Designing a minibinder against LptA

The starting design is a 75-residue minibinder modelled against LptA, a periplasmic lipopolysaccharide transport protein from Rhodobacterales. Every structure and binding effect here is computed, not measured.

Target sequence: MSLTRAILTITALGLATPLAAQQEQPFSTFQHNPEQPLEIVSDRLGVSQVAQTAEFIGNVEAQQGRLTLRADRMLVTYDGDNGEIERVQATGNVFLTSGTEAAEGAEADYNVSTGFLTMRGDVLLTQGQNALSSEEMRIDLSTGTGEFTGRVRTVFVPTEQQ

Starting binder: GDVTVNIDIDDYDIEPGESVEVEITYKLEDPDDILWIDFNKPSDDYFYGIDPKLITPGSVGTHTLTITITRKEDN

Computed backbone of the complex, before any changes:
């Protein structure tokens, strides 16, 4: 008794990987290019050699490449050993833009040694029709990733074309 | 005490789209003294760039700072 039974069932294996379509970041990077000249204007400038600081007061606007920062006041702290910028603190009506993204708040603090920028005080981040509001925003400038805390609200206008 | 310098931007006769360098020489009597620069702008059409360099640690004596003042293009 020899029964040979070959049933070849070709199951279409969907090797379709699930698309984790969470890679869109509507509040993406403030790209930082430190090689560009830094240009700052203000009504008043105070230089302290002992503190290694330059304080810019009144209608402050700073530009480096595509980044524009506006504030009522800005304090730049230098590393006393190498003359490089250690910290930038902006206060009063803070506005930061990369040309495609904008953030507003009451104050911002950029720590060069950590690479983090923190903005506080009714933060509004916008990109096109997308918006996010929070009490605080913390951005890793090397990766462009952000953390938002305190009554976070978002508005997304999907750009899905499929 | 602190040192204050007033810069009247009209004194430099800057043409639209041009820049001038301004050299400020000042004397500190105390290493903790601050150099204050007050800019007097005749209109909103003036743009100035400040690129201060911290060259030396705080010290008593005579110092020099150079700044650049730029006027916006007419448009």
């Amino acid at each position: 008794m020899s029964l040979t039974r070959a049933i070849l069932t070709i199951t279409a294996l969907g090797l379709a990987t699930p698309l984790a379509a969470q890679q869109e970041q509507p509040f993406s990077t403030f790209q930082h290019n430190p090689e560009q000249p830094l240009e700052i204007v203000s009504d008043r400038l105070g230089v302290s050699q002992v503190a290694q600081t330059a304080e810019f007061i009144g209608n402050v606007e700073a530009q480096q490449g595509r980044l524009t920062l506006r504030a009522d006041r800005m304090l730049v702290t230098y590393d006393g050993d190498n003359g490089e910028i250690e910290r930038v603190q902006a206060t009063g009506n803070v506005f930061l833009t990369s040309g495609t993204e904008a953030a507003e708040g009451a104050e911002a603090d950029y720590n060069v040694s950590t690479g983090f920028l923190t903005m506080r005080g009714d933060v509004l981040l916008t990109q096109g029709q997308n918006a996010l509001s929070s009490e605080e925003m913390r951005i890793d400038l090397s990766t462009g990733t952000g953390e938002f805390t305190g009554r976070v609200r978002t508005v997304f206008v999907p750009t899905e074309q499929q | 005490g602190d040192v204050t310098v007033n810069i009247d931007i009209d004194d430099y006769d800057i043409e639209p789209g041009e820049s001038v360098e301004v050299e400020i020489t000042y004397k500190l009597e105390d290493p903790d003294d601050i150099l204050w620069i007050d800019f007097n702008k005749p209109s909103d059409d003036y743009f100035y760039g400040i690129d201060p360099k911290l060259i030396t640690p705080g010290s008593v004596g005579t110092h020099t700072l150079t700044i650049t003042i730029t006027r916006k293009e007419d448009n």

The binder's third strand pairs with a target strand, with Leu35, Ile37 and Phe39 making backbone hydrogen bonds to target Val47, Leu45 and Asp43 respectively. Binder Trp36 covers target Arg44, Leu45, Gly46 and Ile57, while binder Asp38 and Lys41 form salt bridges to target Arg44 and Asp43. Each variant makes replacements in the reference, the best binder so far, which is initially this design.

Problem. What consequence do Leu35Tyr, Ile50Phe and His63Phe have for binding?

Solution. Predicted binding becomes weaker. Tyr35 keeps its backbone bond, and Phe50 still touches target Leu45 and Phe56, adding a backbone bond to target Ile40. Phe63 meets target Val47 but cannot make histidine's hydrogen bond to target Gln49. No single replacement can be blamed.

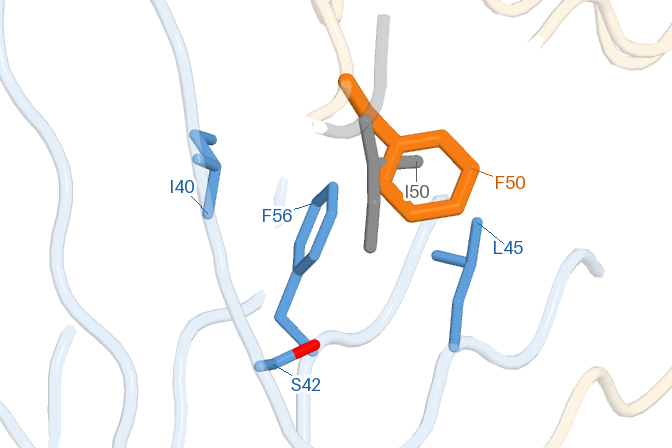
Ile50Phe near target Ile40, Leu45 and Phe56, with the old side chain gray, the new one orange and target residues blue. Throughout, dashed lines are the polar contacts of just the one model drawn; some don't hold up in repeat predictions, and the text doesn't count them.

Problem. Do Asp38Tyr, Ile50Asn and Pro57His bring about stronger binding than the reference?

Solution. No, predicted binding roughly matches it. Tyr38 substitutes a hydrogen bond for the salt bridge to target Arg44, Asn50 leaves target Leu45 and Phe56 for Leu38, and His57 stays peripheral. New contacts elsewhere may offset the losses.

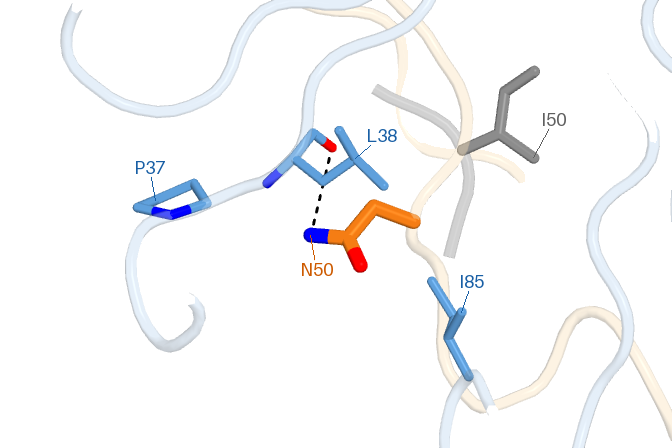
Ile50Asn near target Pro37, Leu38 and Ile85, with the old binder overlaid on the new pose.

Problem. Do Ile34Leu, Asp38Arg and Phe39Tyr leave affinity intact?

Solution. No, predicted affinity drops sharply, and the complex cannot be modelled reliably. Arg38 would put a positive charge where aspartate paired with target Arg44. Repulsion is plausible, but the other replacements may contribute.

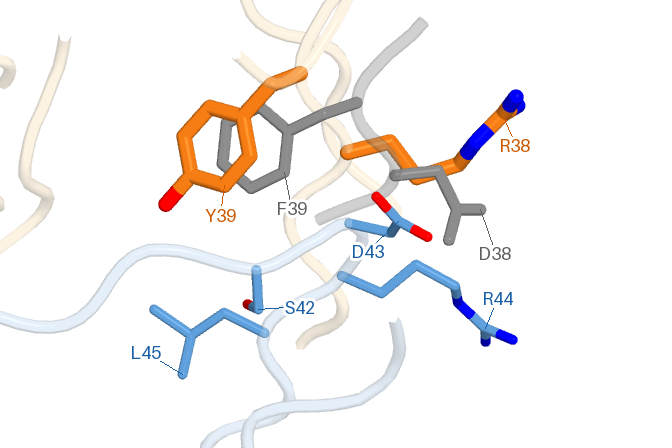
Phe39Tyr and Asp38Arg beside target Ser42, Asp43, Arg44 and Leu45.

Problem. Does Phe39Ile improve binding, or is it a liability?

Solution. Neither; it is predicted to be neutral. Isoleucine suits a strand and keeps the bond to target Asp43, which uses the backbone and needs no aromatic ring.

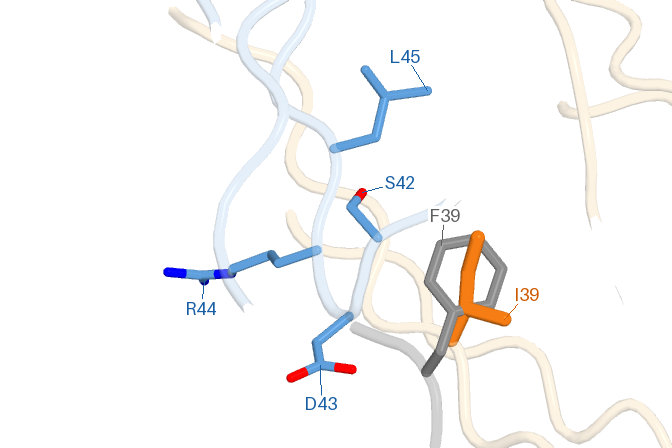
Phe39Ile beside target Ser42, Asp43, Arg44 and Leu45.

Problem. Would the Pro52Phe variant bind more weakly than the reference, or more strongly?

Solution. Probably neither; the predictions are about equal. Proline only grazes target Ala54 and Tyr78, whereas phenylalanine settles against both, plus Leu45 and Phe56. However, binder Lys41 loses its salt bridge and His63 its hydrogen bond, perhaps cancelling the gain.

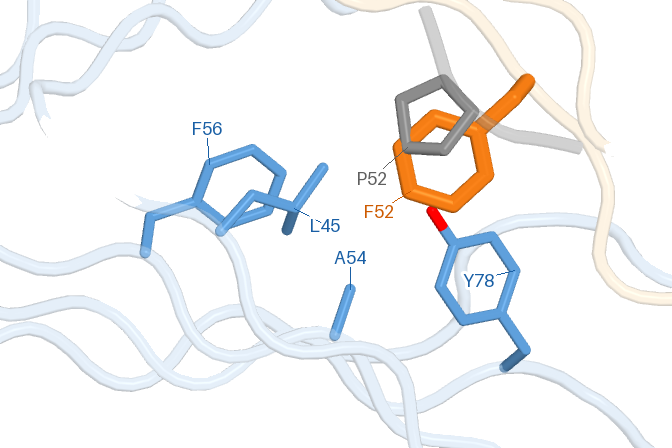
Pro52Phe among target Leu45, Ala54, Phe56 and Tyr78.

Problem. What consequence do Trp36Thr, Phe47Arg and Ile50Leu have for binding?

Solution. Binding is expected to weaken. Of tryptophan's partners, the small Thr36 retains only target Arg44. Arg47 gains a salt bridge to target Glu61 but leaves Val41, and Leu50 loses target Leu45. Reduced nonpolar coverage is a likely shared cause.

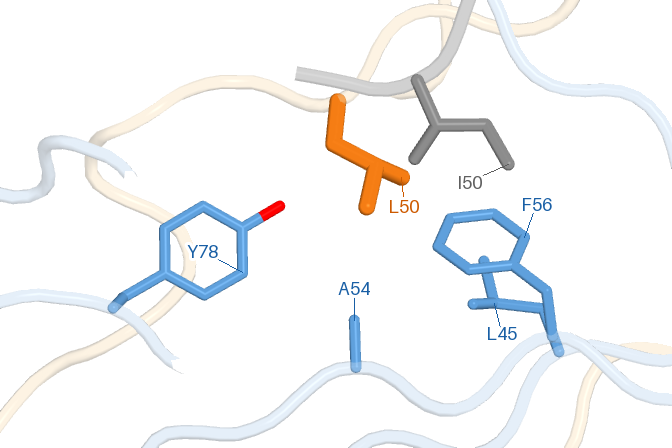
Ile50Leu near target Leu45, Ala54, Phe56 and Tyr78, with the old binder overlaid on the new pose.

Problem. Does Trp36His bring about stronger binding than the reference?

Solution. No, predicted binding weakens. The variant's placement is too uncertain to read contacts from, but a smaller, more polar ring probably cannot cover the target from Arg44 across to Ile57 as tryptophan does.

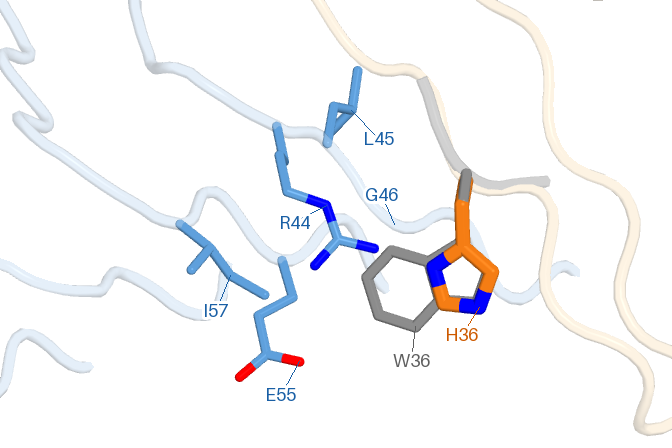
Trp36His near target Arg44, Leu45, Gly46, Glu55 and Ile57.

Problem. Do Leu35Asp, Phe47Tyr and Pro52Glu leave affinity intact?

Solution. No, computed affinity falls steeply, and no dependable binding arrangement emerges. Aspartate is a poor strand former where the binder pairs with target Val47, and Glu52 would bring charge near a nonpolar patch. Either could matter, and Tyr47's share is unknown.

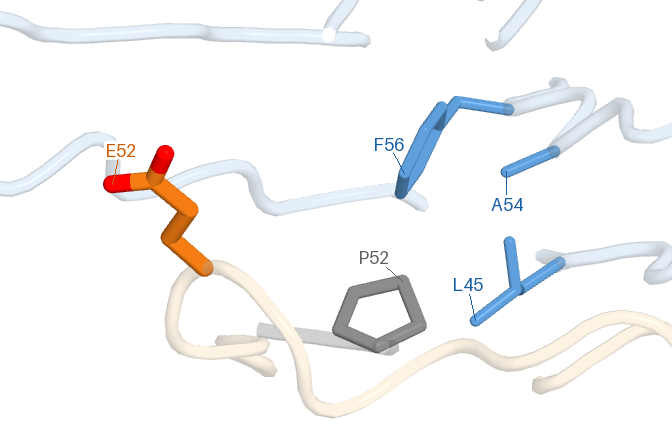
Pro52Glu near target Leu45, Ala54 and Phe56, with the variant overlaid on the earlier pose.

Problem. Does Pro57Asn improve binding, or is it a liability?

Solution. It improves predicted binding and enters the reference. Like proline, asparagine only brushes target Gln49. Binder Leu28 now reaches Gln49 too, while Lys41's salt bridge and His63's hydrogen bond disappear. These contacts do not clearly explain the gain.

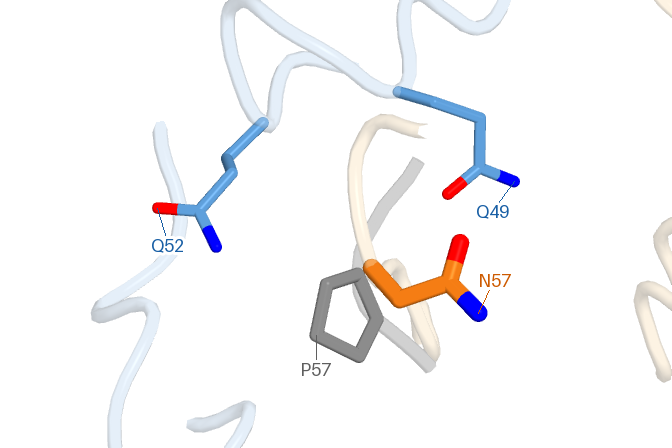
Pro57Asn near target Gln49 and Gln52.

Problem. Would the Asp51Leu variant bind more weakly than the reference, or more strongly?

Solution. More strongly, by prediction, so Leu51 is kept. Aspartate skims target Leu38, and leucine skims both Leu38 and Ile85. Binder Pro52 gains contact with target Leu45, and binder Lys72 forms a salt bridge to target Glu39. Removing a charge from greasy surroundings may help the loop settle.

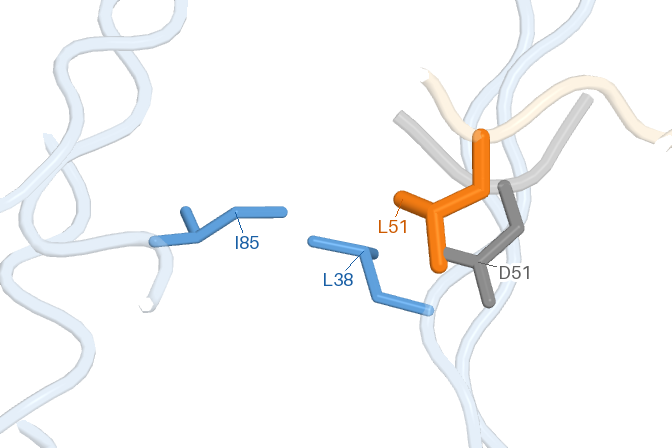
Asp51Leu near target Leu38 and Ile85.

Problem. What consequence does Leu65Glu have for binding?

Solution. Predicted binding becomes much weaker. Leucine rests against target Val47, whereas glutamate finds no lasting partner, and binder Ile34, Phe39 and Ile50 also lose contacts. A charge appears ill suited to this nonpolar spot.

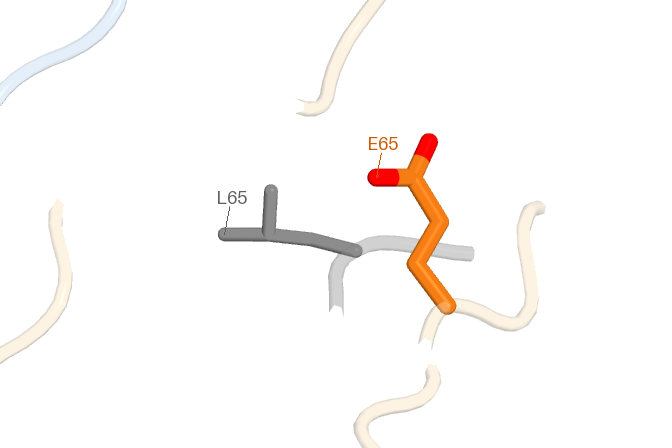
Leu65Glu, with the old binder overlaid on the new pose and no target residue close enough to draw.

Problem. Do Val3Pro and Gly49Ile bring about stronger binding than the reference?

Solution. Yes, stronger binding is predicted, and both are carried forward. Position 3 makes no consistent target contact before or after. Gly49 hardly meets the target, but Ile49 takes over a backbone bond to target Ile40 that binder Ile50 makes in the reference. Binder Tyr48 adds contacts with target Glu39 and Ile40. Isoleucine's preference for strands may help, though its effect is not isolated.

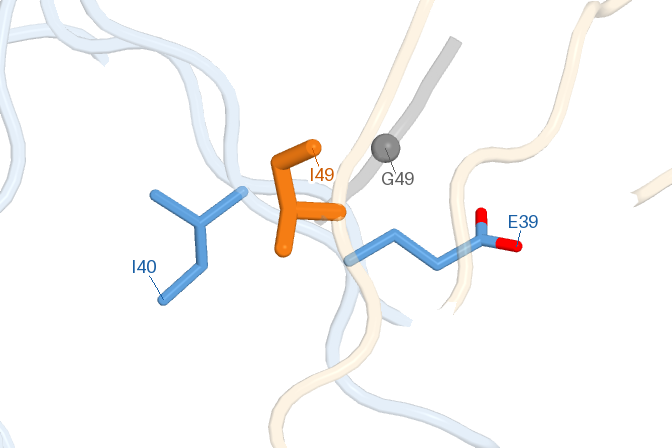
Gly49Ile beside target Glu39 and Ile40.

Problem. Do Leu54Val, Ile55Ser and Leu65Trp leave affinity intact?

Solution. No, predicted affinity drops greatly. Leu54 lies against target Gln52 and Tyr78 and makes a backbone bond to target Gly83; Val54 holds none of these. Position 55 stays marginal, and Trp65 gains contact with target Leu45 and Val47. The detached loop is a plausible, unproven cause.

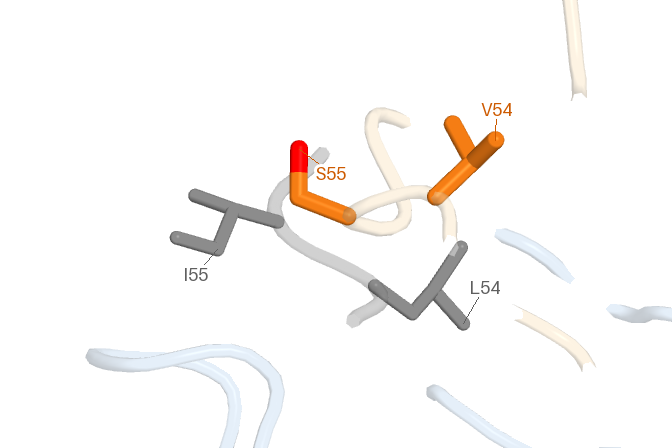
Leu54Val and Ile55Ser, with the old binder overlaid on the new pose and no target residue close enough to draw.

Problem. Does Ile34Gly improve binding, or is it a liability?

Solution. It is a large predicted liability. Isoleucine covers target Gly46, while glycine only grazes target Val47 and Ser48, and binder Leu54 loses its bond to target Gly83. Removing the side chain probably both uncovers the target and loosens the entry to the pairing strand.

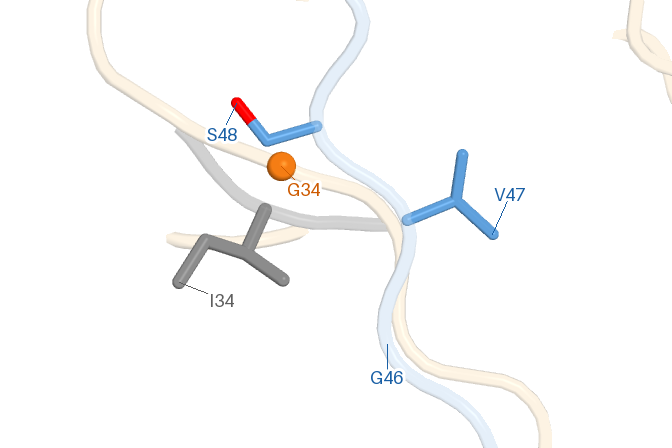
Ile34Gly near target Gly46, Val47 and Ser48.

Problem. Would a variant with Leu28Lys, Thr56Pro and Lys72Glu bind more weakly than the reference, or more strongly?

Solution. More strongly, in the model, and all three join the reference. Lys28 turns a faint contact with target Gln49 into a hydrogen bond. Position 56 shifts from target Gln49 to Gln52, and position 72 trades its salt bridge with target Glu39 for a hydrogen bond to target Gln63. Glutamine both donates and accepts hydrogen bonds, so it suits either charge. The credit cannot be divided.

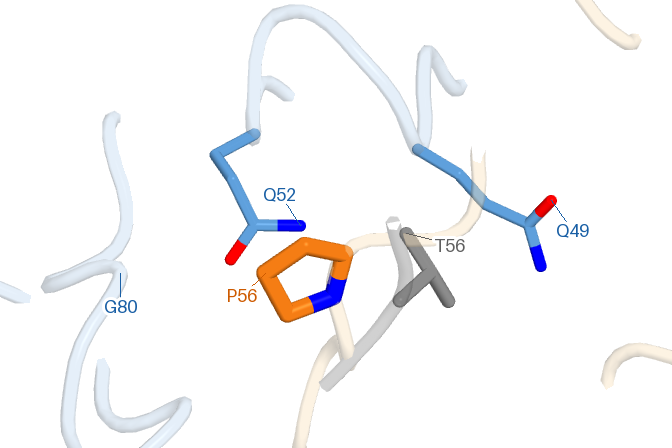
Thr56Pro near target Gln49, Gln52 and Gly80.

Problem. What consequence does Ile37Glu have for binding?

Solution. Computed binding becomes weaker. Glutamate preserves the backbone bond and contact with target Leu45, but binder Leu51 loses target Ala54 and Val76, and binder Leu54 loses target Gln49. Charge against a leucine is probably costly and may disturb the nearby loop.

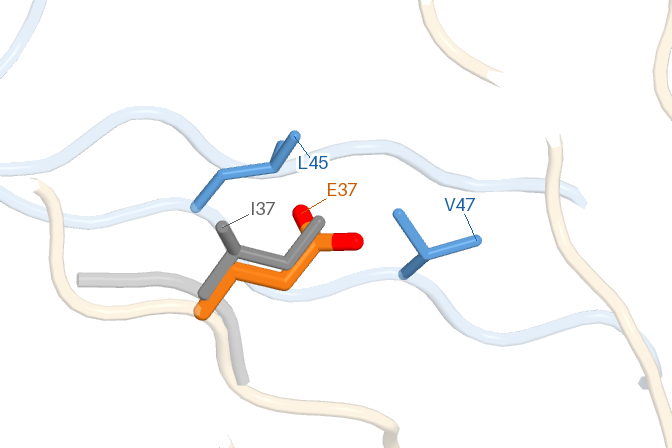
Ile37Glu beside target Leu45 and Val47.

Problem. Does Ile37Met bring about stronger binding than the reference?

Solution. No, predicted binding is about the same. Methionine keeps isoleucine's interactions with target Leu45 and also reaches Val47. Together with the glutamate result, this suggests that nonpolar character matters more here than exact shape.

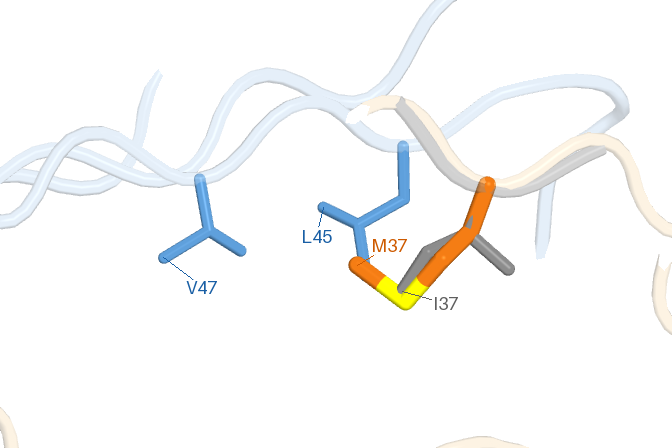
Ile37Met beside target Leu45 and Val47.

Problem. Does Leu54Phe leave affinity intact?

Solution. No, predicted affinity falls sharply. Leucine nestles among target Val47, Gln49, Gln52 and Tyr78. Phenylalanine loses these and holds only Gly83, while binder Leu51, Asn57 and Glu72 also lose contacts. The rigid ring apparently does not fit leucine's niche.

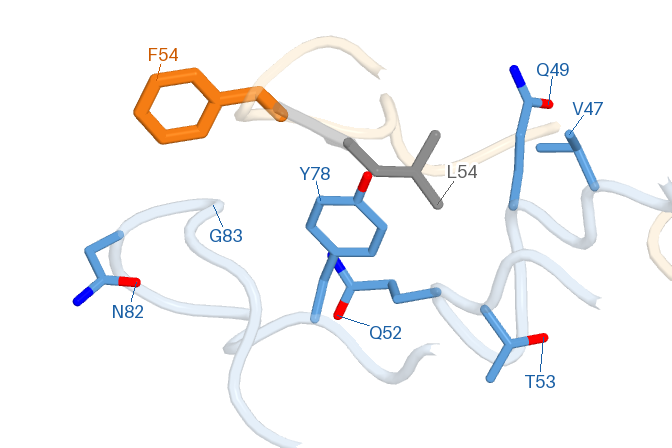
Leu54Phe near target Val47, Gln49, Gln52, Tyr78 and Gly83.

The best design overall carries Val3Pro, Leu28Lys, Gly49Ile, Asp51Leu, Thr56Pro, Pro57Asn and Lys72Glu. It is predicted to bind far better than the start, with a confidently modelled interface.

Final binder: GDPTVNIDIDDYDIEPGESVEVEITYKKEDPDDILWIDFNKPSDDYFYIILPKLIPNGSVGTHTLTITITREEDN

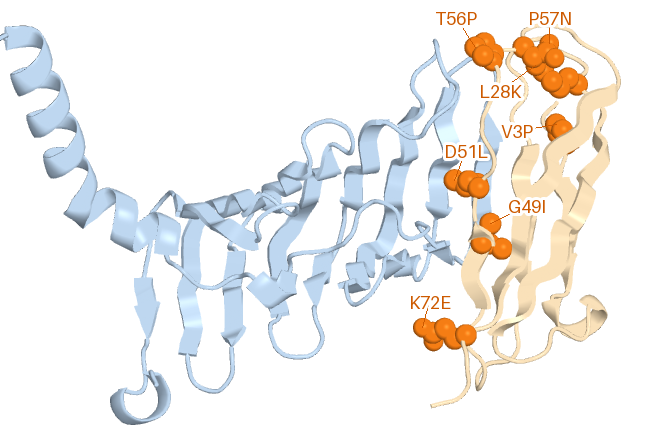
The final complex, with the target pale blue, the binder pale orange and side chains that differ from the start as orange spheres.

Against this target, the predictions favor backbone pairing from binder positions 35, 37, 39 and 49 to target Val47, Leu45, Asp43 and Ile40, supported by nonpolar, strand-friendly side chains. Position 37 accepts isoleucine or methionine, and 39 phenylalanine or isoleucine. They also favor Ile34 over target Gly46, the broad Trp36 reaching target Ile57, Leu51 against target Ala54, Phe56 and Val76, Leu54 beside target Tyr78, and Leu65 on target Val47. Around this core, the best model has polar partners: binder Lys28 and His63 for target Gln49, binder Tyr48 and Glu72 for target Gln63, and binder Asp38 for target Arg44.

The predictions disfavor negative charge at binder positions 37 and 65, glycine at 34, a smaller residue at 36 and phenylalanine at 54. Aspartate at 35, arginine at 38, glutamate at 52 and valine at 54 are suspect, though tested only in combinations. Extra contact at one position offers no predicted advantage by itself, so each replacement should be judged across the whole interface.